Scientist: The target is SynChlorMet cassette protein ScmD from Marinilabiliaceae: MDVSLVYRKNERFVEKAIGEEKVLVPLTDNVADMNKVYNLNEVASFIYDAIDGVKSMADLKSVLLENYEVTEEVALNDIKYFITDMVDKGVLSIKS

The starting minibinder is: DLMRIYRILLEEVEASPYLKRAFEEKKREMERRKGEEIEGMSEERRLNMLVYLLAIVLIFYSP

The predicted pose of the binder on its target:
Amino acid sequence: MDVSLVYRKNERFVEKAIGEEKVLVPLTDNVADMNKVYNLNEVASFIYDAIDGVKSMADLKSVLLENYEVTEEVALNDIKYFITDMVDKGVLSIKS
Amino acid sequence: DLMRIYRILLEEVEASPYLKRAFEEKKREMERRKGEEIEGMSEERRLNMLVYLLAIVLIFYSP
Repeated sequence: MDVSLVYRKNERFVEKAIGEEKVLVPLTDNVADMNKVYNLNEVASFIYDAIDGVKSMADLKSVLLENYEVTEEVALNDIKYFITDMVDKGVLSIKS
Repeated sequence: DLMRIYRILLEEVEASPYLKRAFEEKKREMERRKGEEIEGMSEERRLNMLVYLLAIVLIFYSP
């Protein structure tokens, strides 16, 4: 996974903040897609909020390290896991 | 996990008669479009669908 890649949010998912967490839901007319509801815990929500279509994965790592007491290895692994999961779910896609 | 989210969203919607009505109307609309009642779904699928509907109502119908 190339840490210089930039990701973007799929605008067909909308979000509802629940304290420090979020739920993501699809904006869809297809009932089969309406049960694709994803809860983001606090850290996932923070990473999701930091994604702006400009920050690379390396930039996201720096942002996470500035805001959480974690090692670089943990931060990068958390971001890789989150992004892979969100791309698989269609919430994120590669921009560049 | 999703049950906790459901309870929080439901509490927010039920605090407003307007949002509660909007939620019930959205639920019936979804059931009509697909010919399937939410109460007849599996518990897991029902929970996901209810969270979806509650979230949509809160996002788009909140004052």

Colleague: All structures and binding outcomes here are computed predictions, not measurements.

Scientist: Binder I59, in helix 3, rests against target V14, E15 and K16. What's I to V at position 59 likely to do to binding?

Colleague: Likely diminish it. Valine only grazes target E15 and K16, so it seems too short to cover this strand.

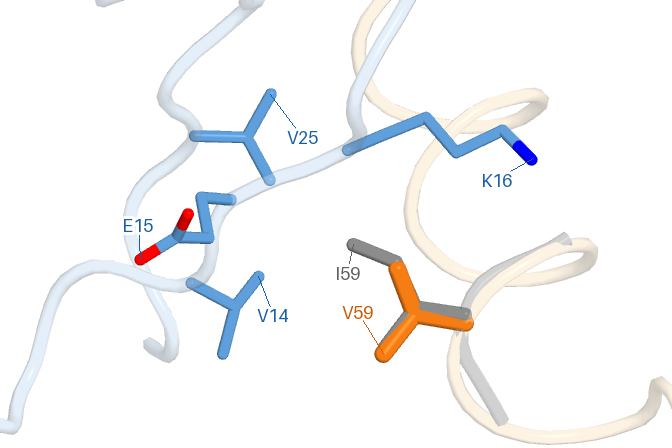
I to V at position 59 near target V14, E15 and K16, with the old side chain gray, the new orange and the target blue. Here and below, any dashes link polar atoms that lie close in one sampled model; some don't hold up in repeat predictions, and the text doesn't count them.

Scientist: Binder L9 touches target K16 and I18, K34 touches V31, and M49 touches M34 and N35. Should we avoid combining L to H at position 9, K to N at 34 and M to Q at 49?

Colleague: Yes, predicted binding drops sharply. No reliable pose emerges. Lost nonpolar packing may be responsible, but no swap can be singled out.

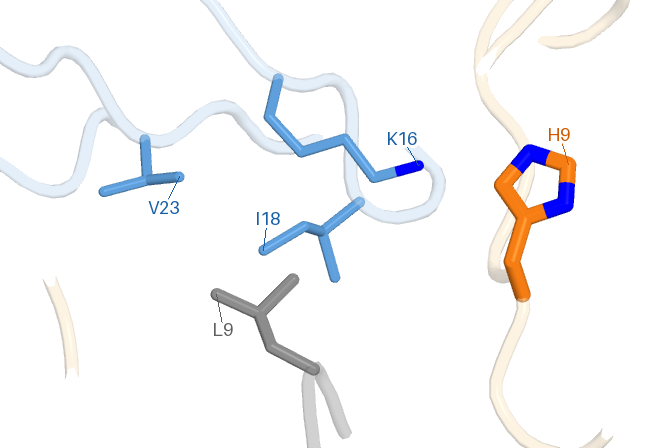
L to H at position 9, overlaid on the earlier pose, near target K16 and I18.

Scientist: Binder N48, in helix 3, meets target N35. Would N to S at position 48 be a gain or a loss?

Colleague: A predicted gain, making this the best design so far. Serine still meets target N35, and binder F60 loses target V14, so the contacts don't explain the improvement.

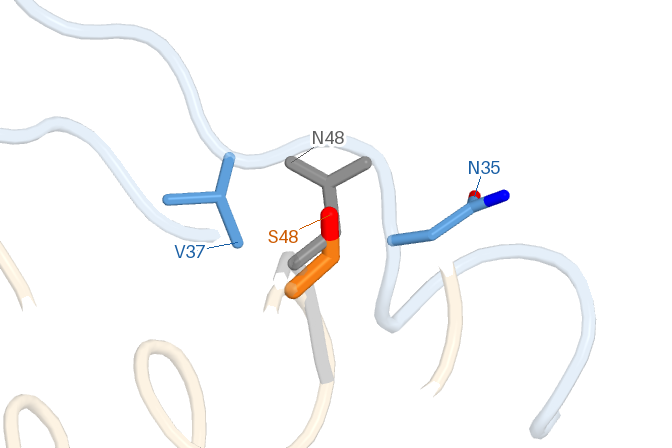
N to S at position 48 near target N35 and V37.

Scientist: Binder E12 forms a salt bridge with target K16, and binder V51 touches target V37. How does E to L at position 12 with V to E at 51 compare with the best design so far?

Colleague: Its predicted affinity falls far short. Leucine reaches target I18 and glutamate meets V37, but the bridge disappears, as does packing by binder L9 and L58. Both the broken charge pair and a charge against valine could contribute.

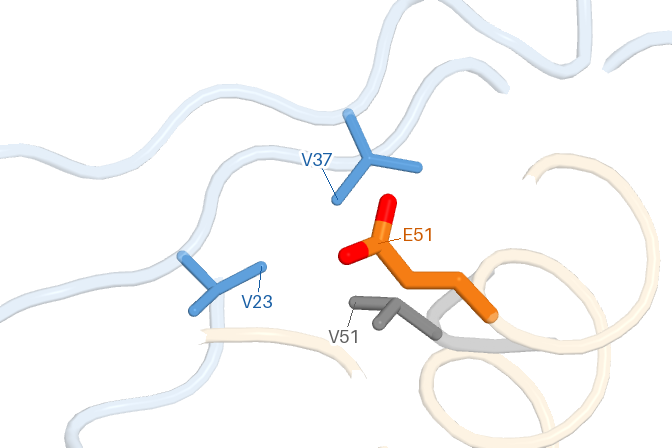
V to E at position 51 near target V23 and V37.

Scientist: Binder K26, in helix 2, makes no lasting target contact. What's the verdict on K to A at position 26?

Colleague: Neutral in the prediction, so lysine stays. Alanine also sits clear of the target, which probably explains it.

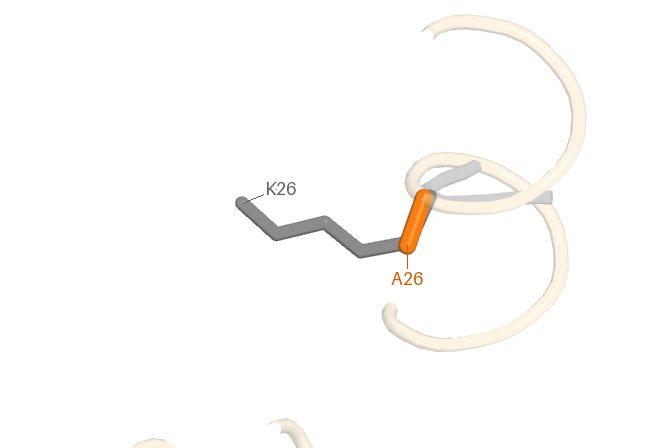
K to A at position 26, with no target residue nearby.

Scientist: Binder E12 pairs with target K16, E37 grazes V31, and I59 covers V14 through K16. What are E to I at position 12, E to N at 37 and I to E at 59 likely to do?

Colleague: Likely diminish binding greatly. The binder's placement becomes uncertain, perhaps because the trial removes a salt bridge and a hydrophobic contact together.

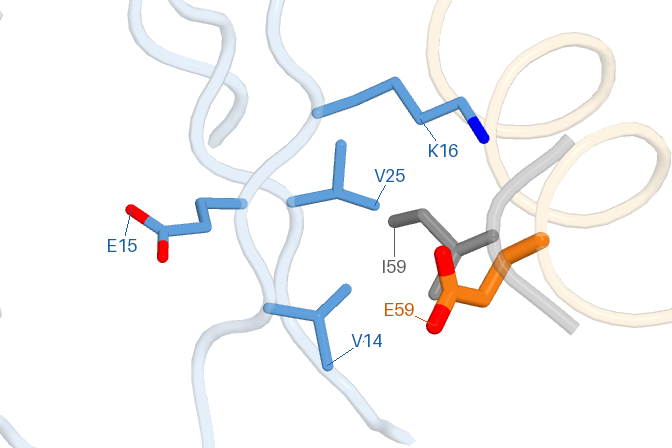
I to E at position 59 near target V14, E15 and K16.

Scientist: Binder L2 has no stable contact, while K34 lies against target V31. Should L to I at position 2 with K to H at 34 be avoided?

Colleague: No, predicted binding improves, and both carry forward. Isoleucine brushes target V37, and histidine keeps V31. A ring may suit that nonpolar loop residue, though either swap could be responsible.

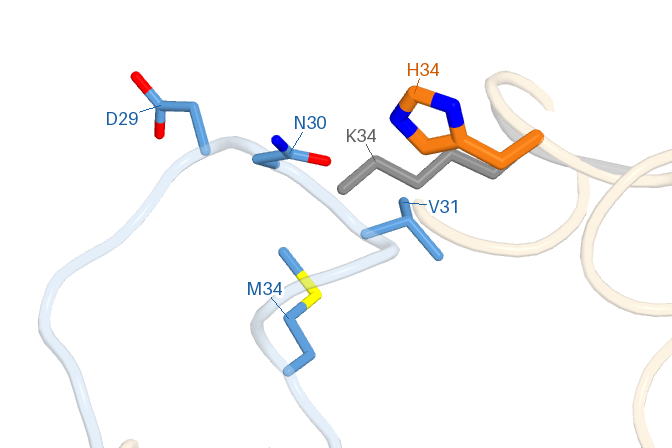
K to H at position 34 near target V31 and M34.

Scientist: In helix 1, binder I8 and L9 both touch target I18, and L9 also meets K16. Would I to V at position 8 with L to E at 9 be a gain or a loss?

Colleague: A large predicted loss. There is no dependable pose, but less bulk and a new charge plausibly spoil the packing around target I18.

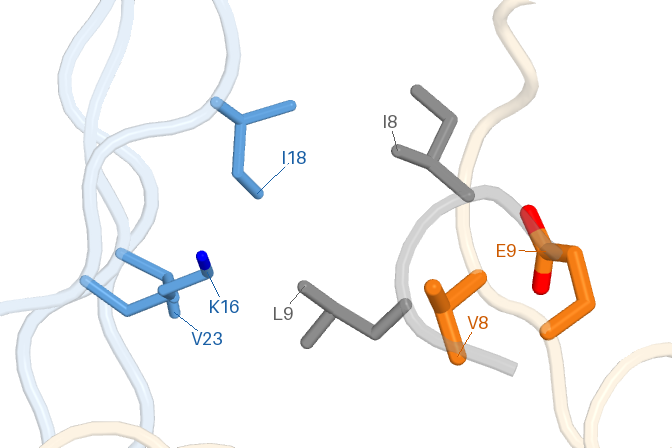
I to V at position 8 and L to E at 9, overlaid on the earlier pose, near target K16 and I18.

Scientist: Binder D1 has no steady partner, S48 meets target N35, and Y52 touches target V25, P26 and M34 while hydrogen bonding to T28's backbone. How does combining D to S at position 1, S to L at 48 and Y to H at 52 compare?

Colleague: It is predicted to outperform the best design so far, and all three carry forward. Serine stays free, leucine adds target V37, and histidine keeps the packing but bonds to P26's backbone. Binder M41 and M49 gain target V31 and M34, respectively. Broader loop coverage may explain the joint gain.

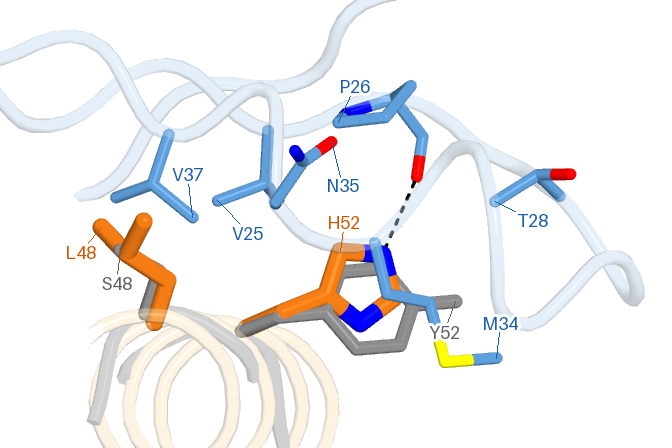
Y to H at position 52 and S to L at 48 near target P26, M34, N35 and V37.

Scientist: Binder L48 now touches target N35 and V37. What's the verdict on L to Y at position 48?

Colleague: Neutral, with predicted binding about unchanged, so leucine stays. Tyrosine keeps both partners while binder M41 loses target V31; the ring apparently offers no net benefit.

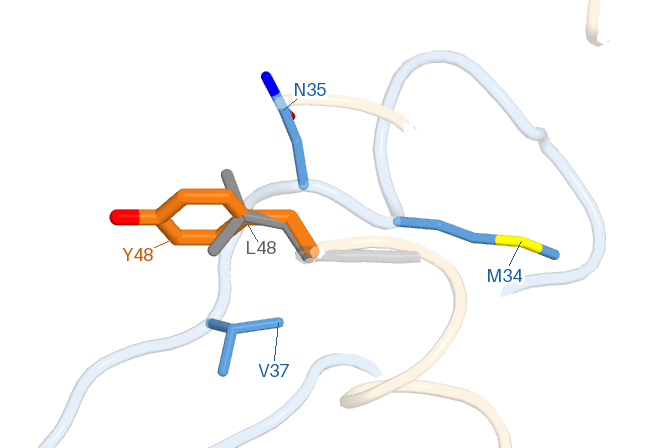
L to Y at position 48 near target N35 and V37.

Scientist: Binder I59 still covers target V14, E15 and K16. What's I to D at position 59 likely to do?

Colleague: Likely diminish binding severely. Aspartate keeps only target V14, and binder F60 loses V14 and L27, although binder I56 gains V14. A short, charged side chain probably cannot replace isoleucine's nonpolar bulk.

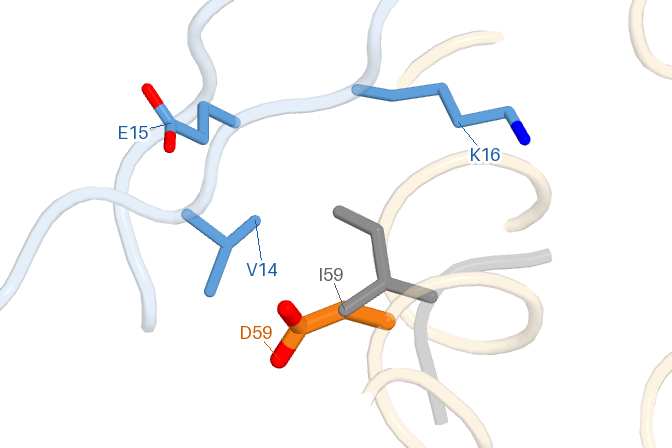
I to D at position 59 near target V14, E15 and K16.

Scientist: Binder I5 touches target I18, V23 and N39, V51 touches V37, and L58 touches K16. Should we avoid combining I to A at position 5, V to L at 51 and L to N at 58?

Colleague: Yes, modelled binding drops steeply. The new leucine and asparagine keep their partners, but alanine hardly reaches its own, and binder L48 loses target V37. Thinner packing is a plausible cause, though no swap is isolated.

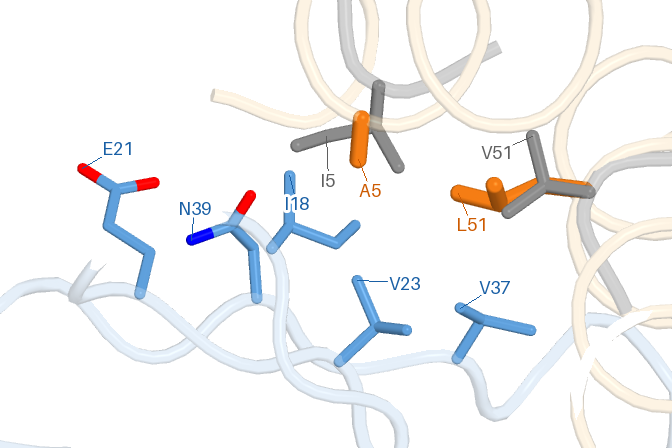
I to A at position 5 and V to L at 51 near target I18, V23, V37 and N39.

Scientist: Binder I5 covers that same patch, E12 pairs with target K16, and M30 touches target M34. Would I to A at position 5, E to D at 12 and M to Q at 30 be a gain or a loss?

Colleague: A large predicted loss, with no trustworthy pose. Both trials with alanine at position 5 fare badly, which casts suspicion on it without proving the case.

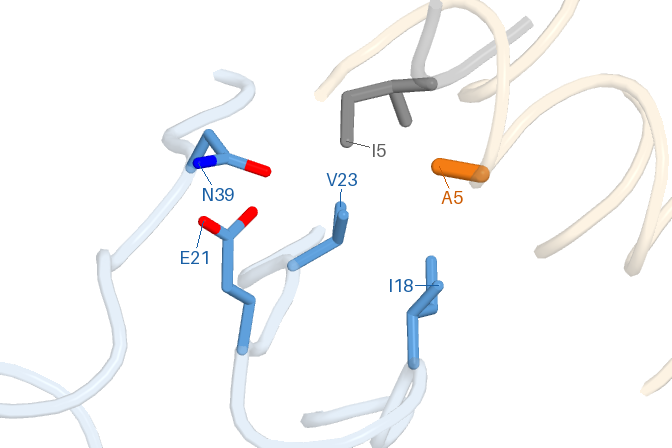
I to A at position 5 near target I18, V23 and N39.

Scientist: Binder I2 brushes target V37, E37 meets V31, and L48 meets N35 and V37. How does combining I to R at position 2, E to Y at 37 and L to W at 48 compare?

Colleague: Its predicted affinity falls short of the best design so far. Arginine finds no stable partner, tyrosine adds target A32, and tryptophan keeps both contacts. Binder M41, M49 and V51 lose packing, perhaps displaced by the larger rings.

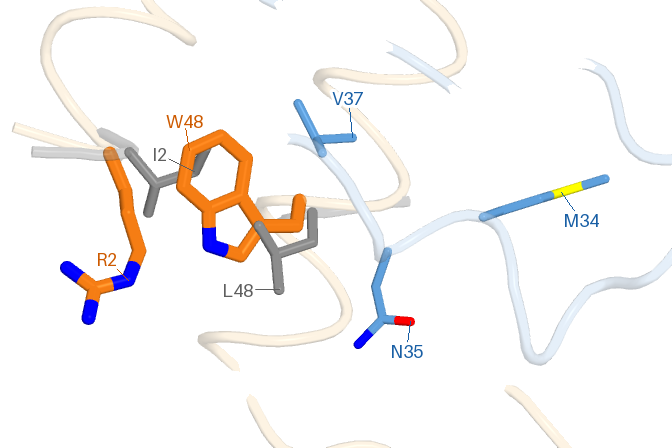
L to W at position 48 and I to R at 2 near target N35 and V37.

Scientist: Binder L58 lies against target K16. What's the verdict on L to K at position 58?

Colleague: Unfavourable, with weaker predicted binding. The contact remains, but the two positive charges probably repel.

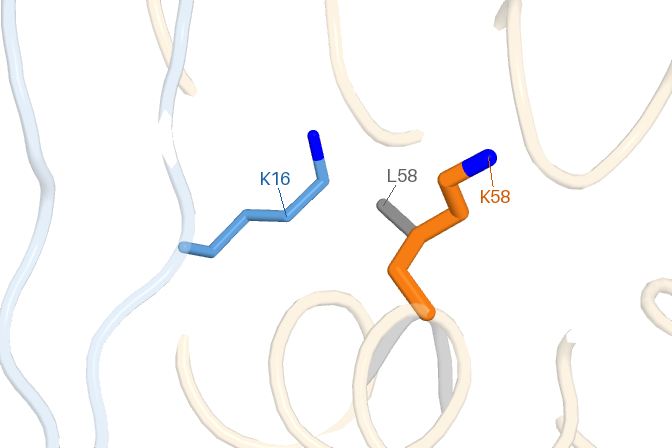
L to K at position 58 near target K16.

Scientist: Binder E37 touches target V31, and I56 touches target V25. What are E to Q at position 37 and I to L at 56 likely to do?

Colleague: Likely nothing much, so neither is kept. Glutamine only skims target V31, while leucine holds V25. Binder M30 and F60 shed some packing, yet these similarly sized replacements seem tolerated.

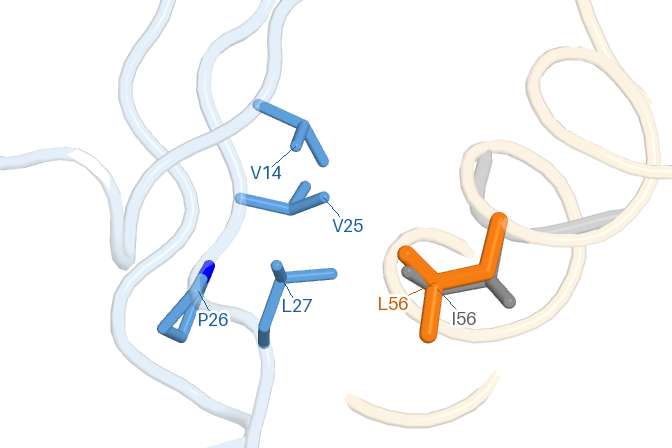
I to L at position 56 near target V14, V25 and L27.

Scientist: Binder E12 pairs with target K16, R45 grazes A32 and N35, and F60 touches V14 and L27. Should we avoid combining E to K at position 12, R to Y at 45 and F to Y at 60?

Colleague: Yes, predicted binding drops. Binder Y45 hydrogen bonds to the backbone of target V31 and A32 and meets N35, but the salt bridge vanishes and binder Y60 keeps only L27. Those losses may outweigh the new bonds.

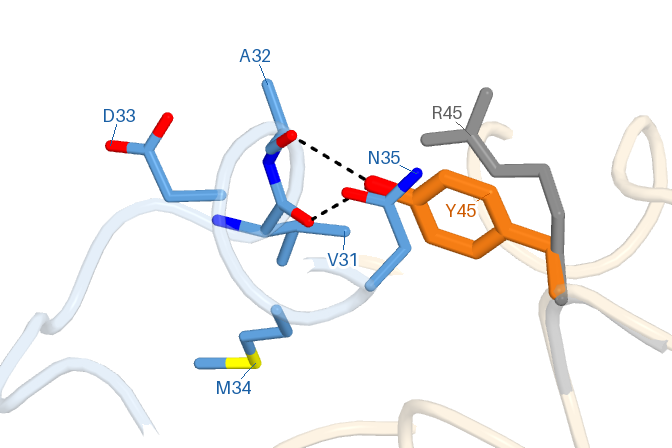
R to Y at position 45 near target V31, A32 and N35.

Scientist: Which design is best overall?

Colleague: The one carrying S1, I2, H34, L48 and H52. It has a confidently modelled interface and is predicted to bind far better than the start: SIMRIYRILLEEVEASPYLKRAFEEKKREMERRHGEEIEGMSEERRLLMLVHLLAIVLIFYSP

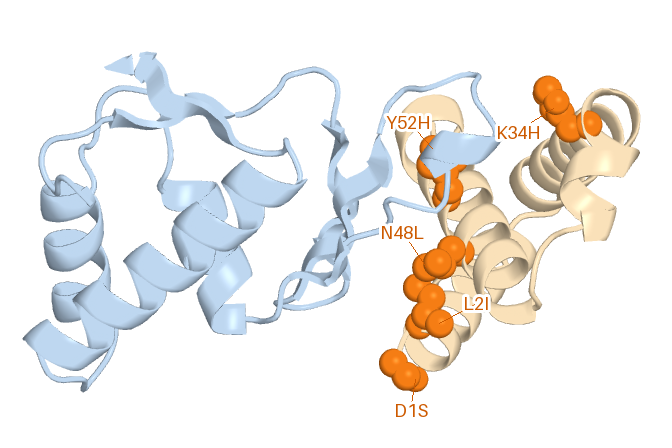
The final complex, with the target pale blue, the binder pale orange and side chains changed from the start as orange spheres.

Scientist: What does this target want from a binder?

Colleague: The predictions favour hydrophobic cover for its strands: binder I5, I8 and L9 around target I18, A55 and I56 on V25, and L58, I59 and F60 along V14 through K16. Binder R4 and E12 supply opposite charges for target E21 and K16.

On the target's loops, they favour binder H34 against V31, L48 and V51 against V37, M49 against M34, and H52 bonding to P26's backbone, though the new residues arrived in combinations. Position 48 also tolerates tyrosine.

They most clearly disfavour shortening I59, especially to aspartate, and placing lysine at 58. Combined swaps also suggest avoiding a smaller residue at 5, polar residues at 9, and loss of the E12 salt bridge.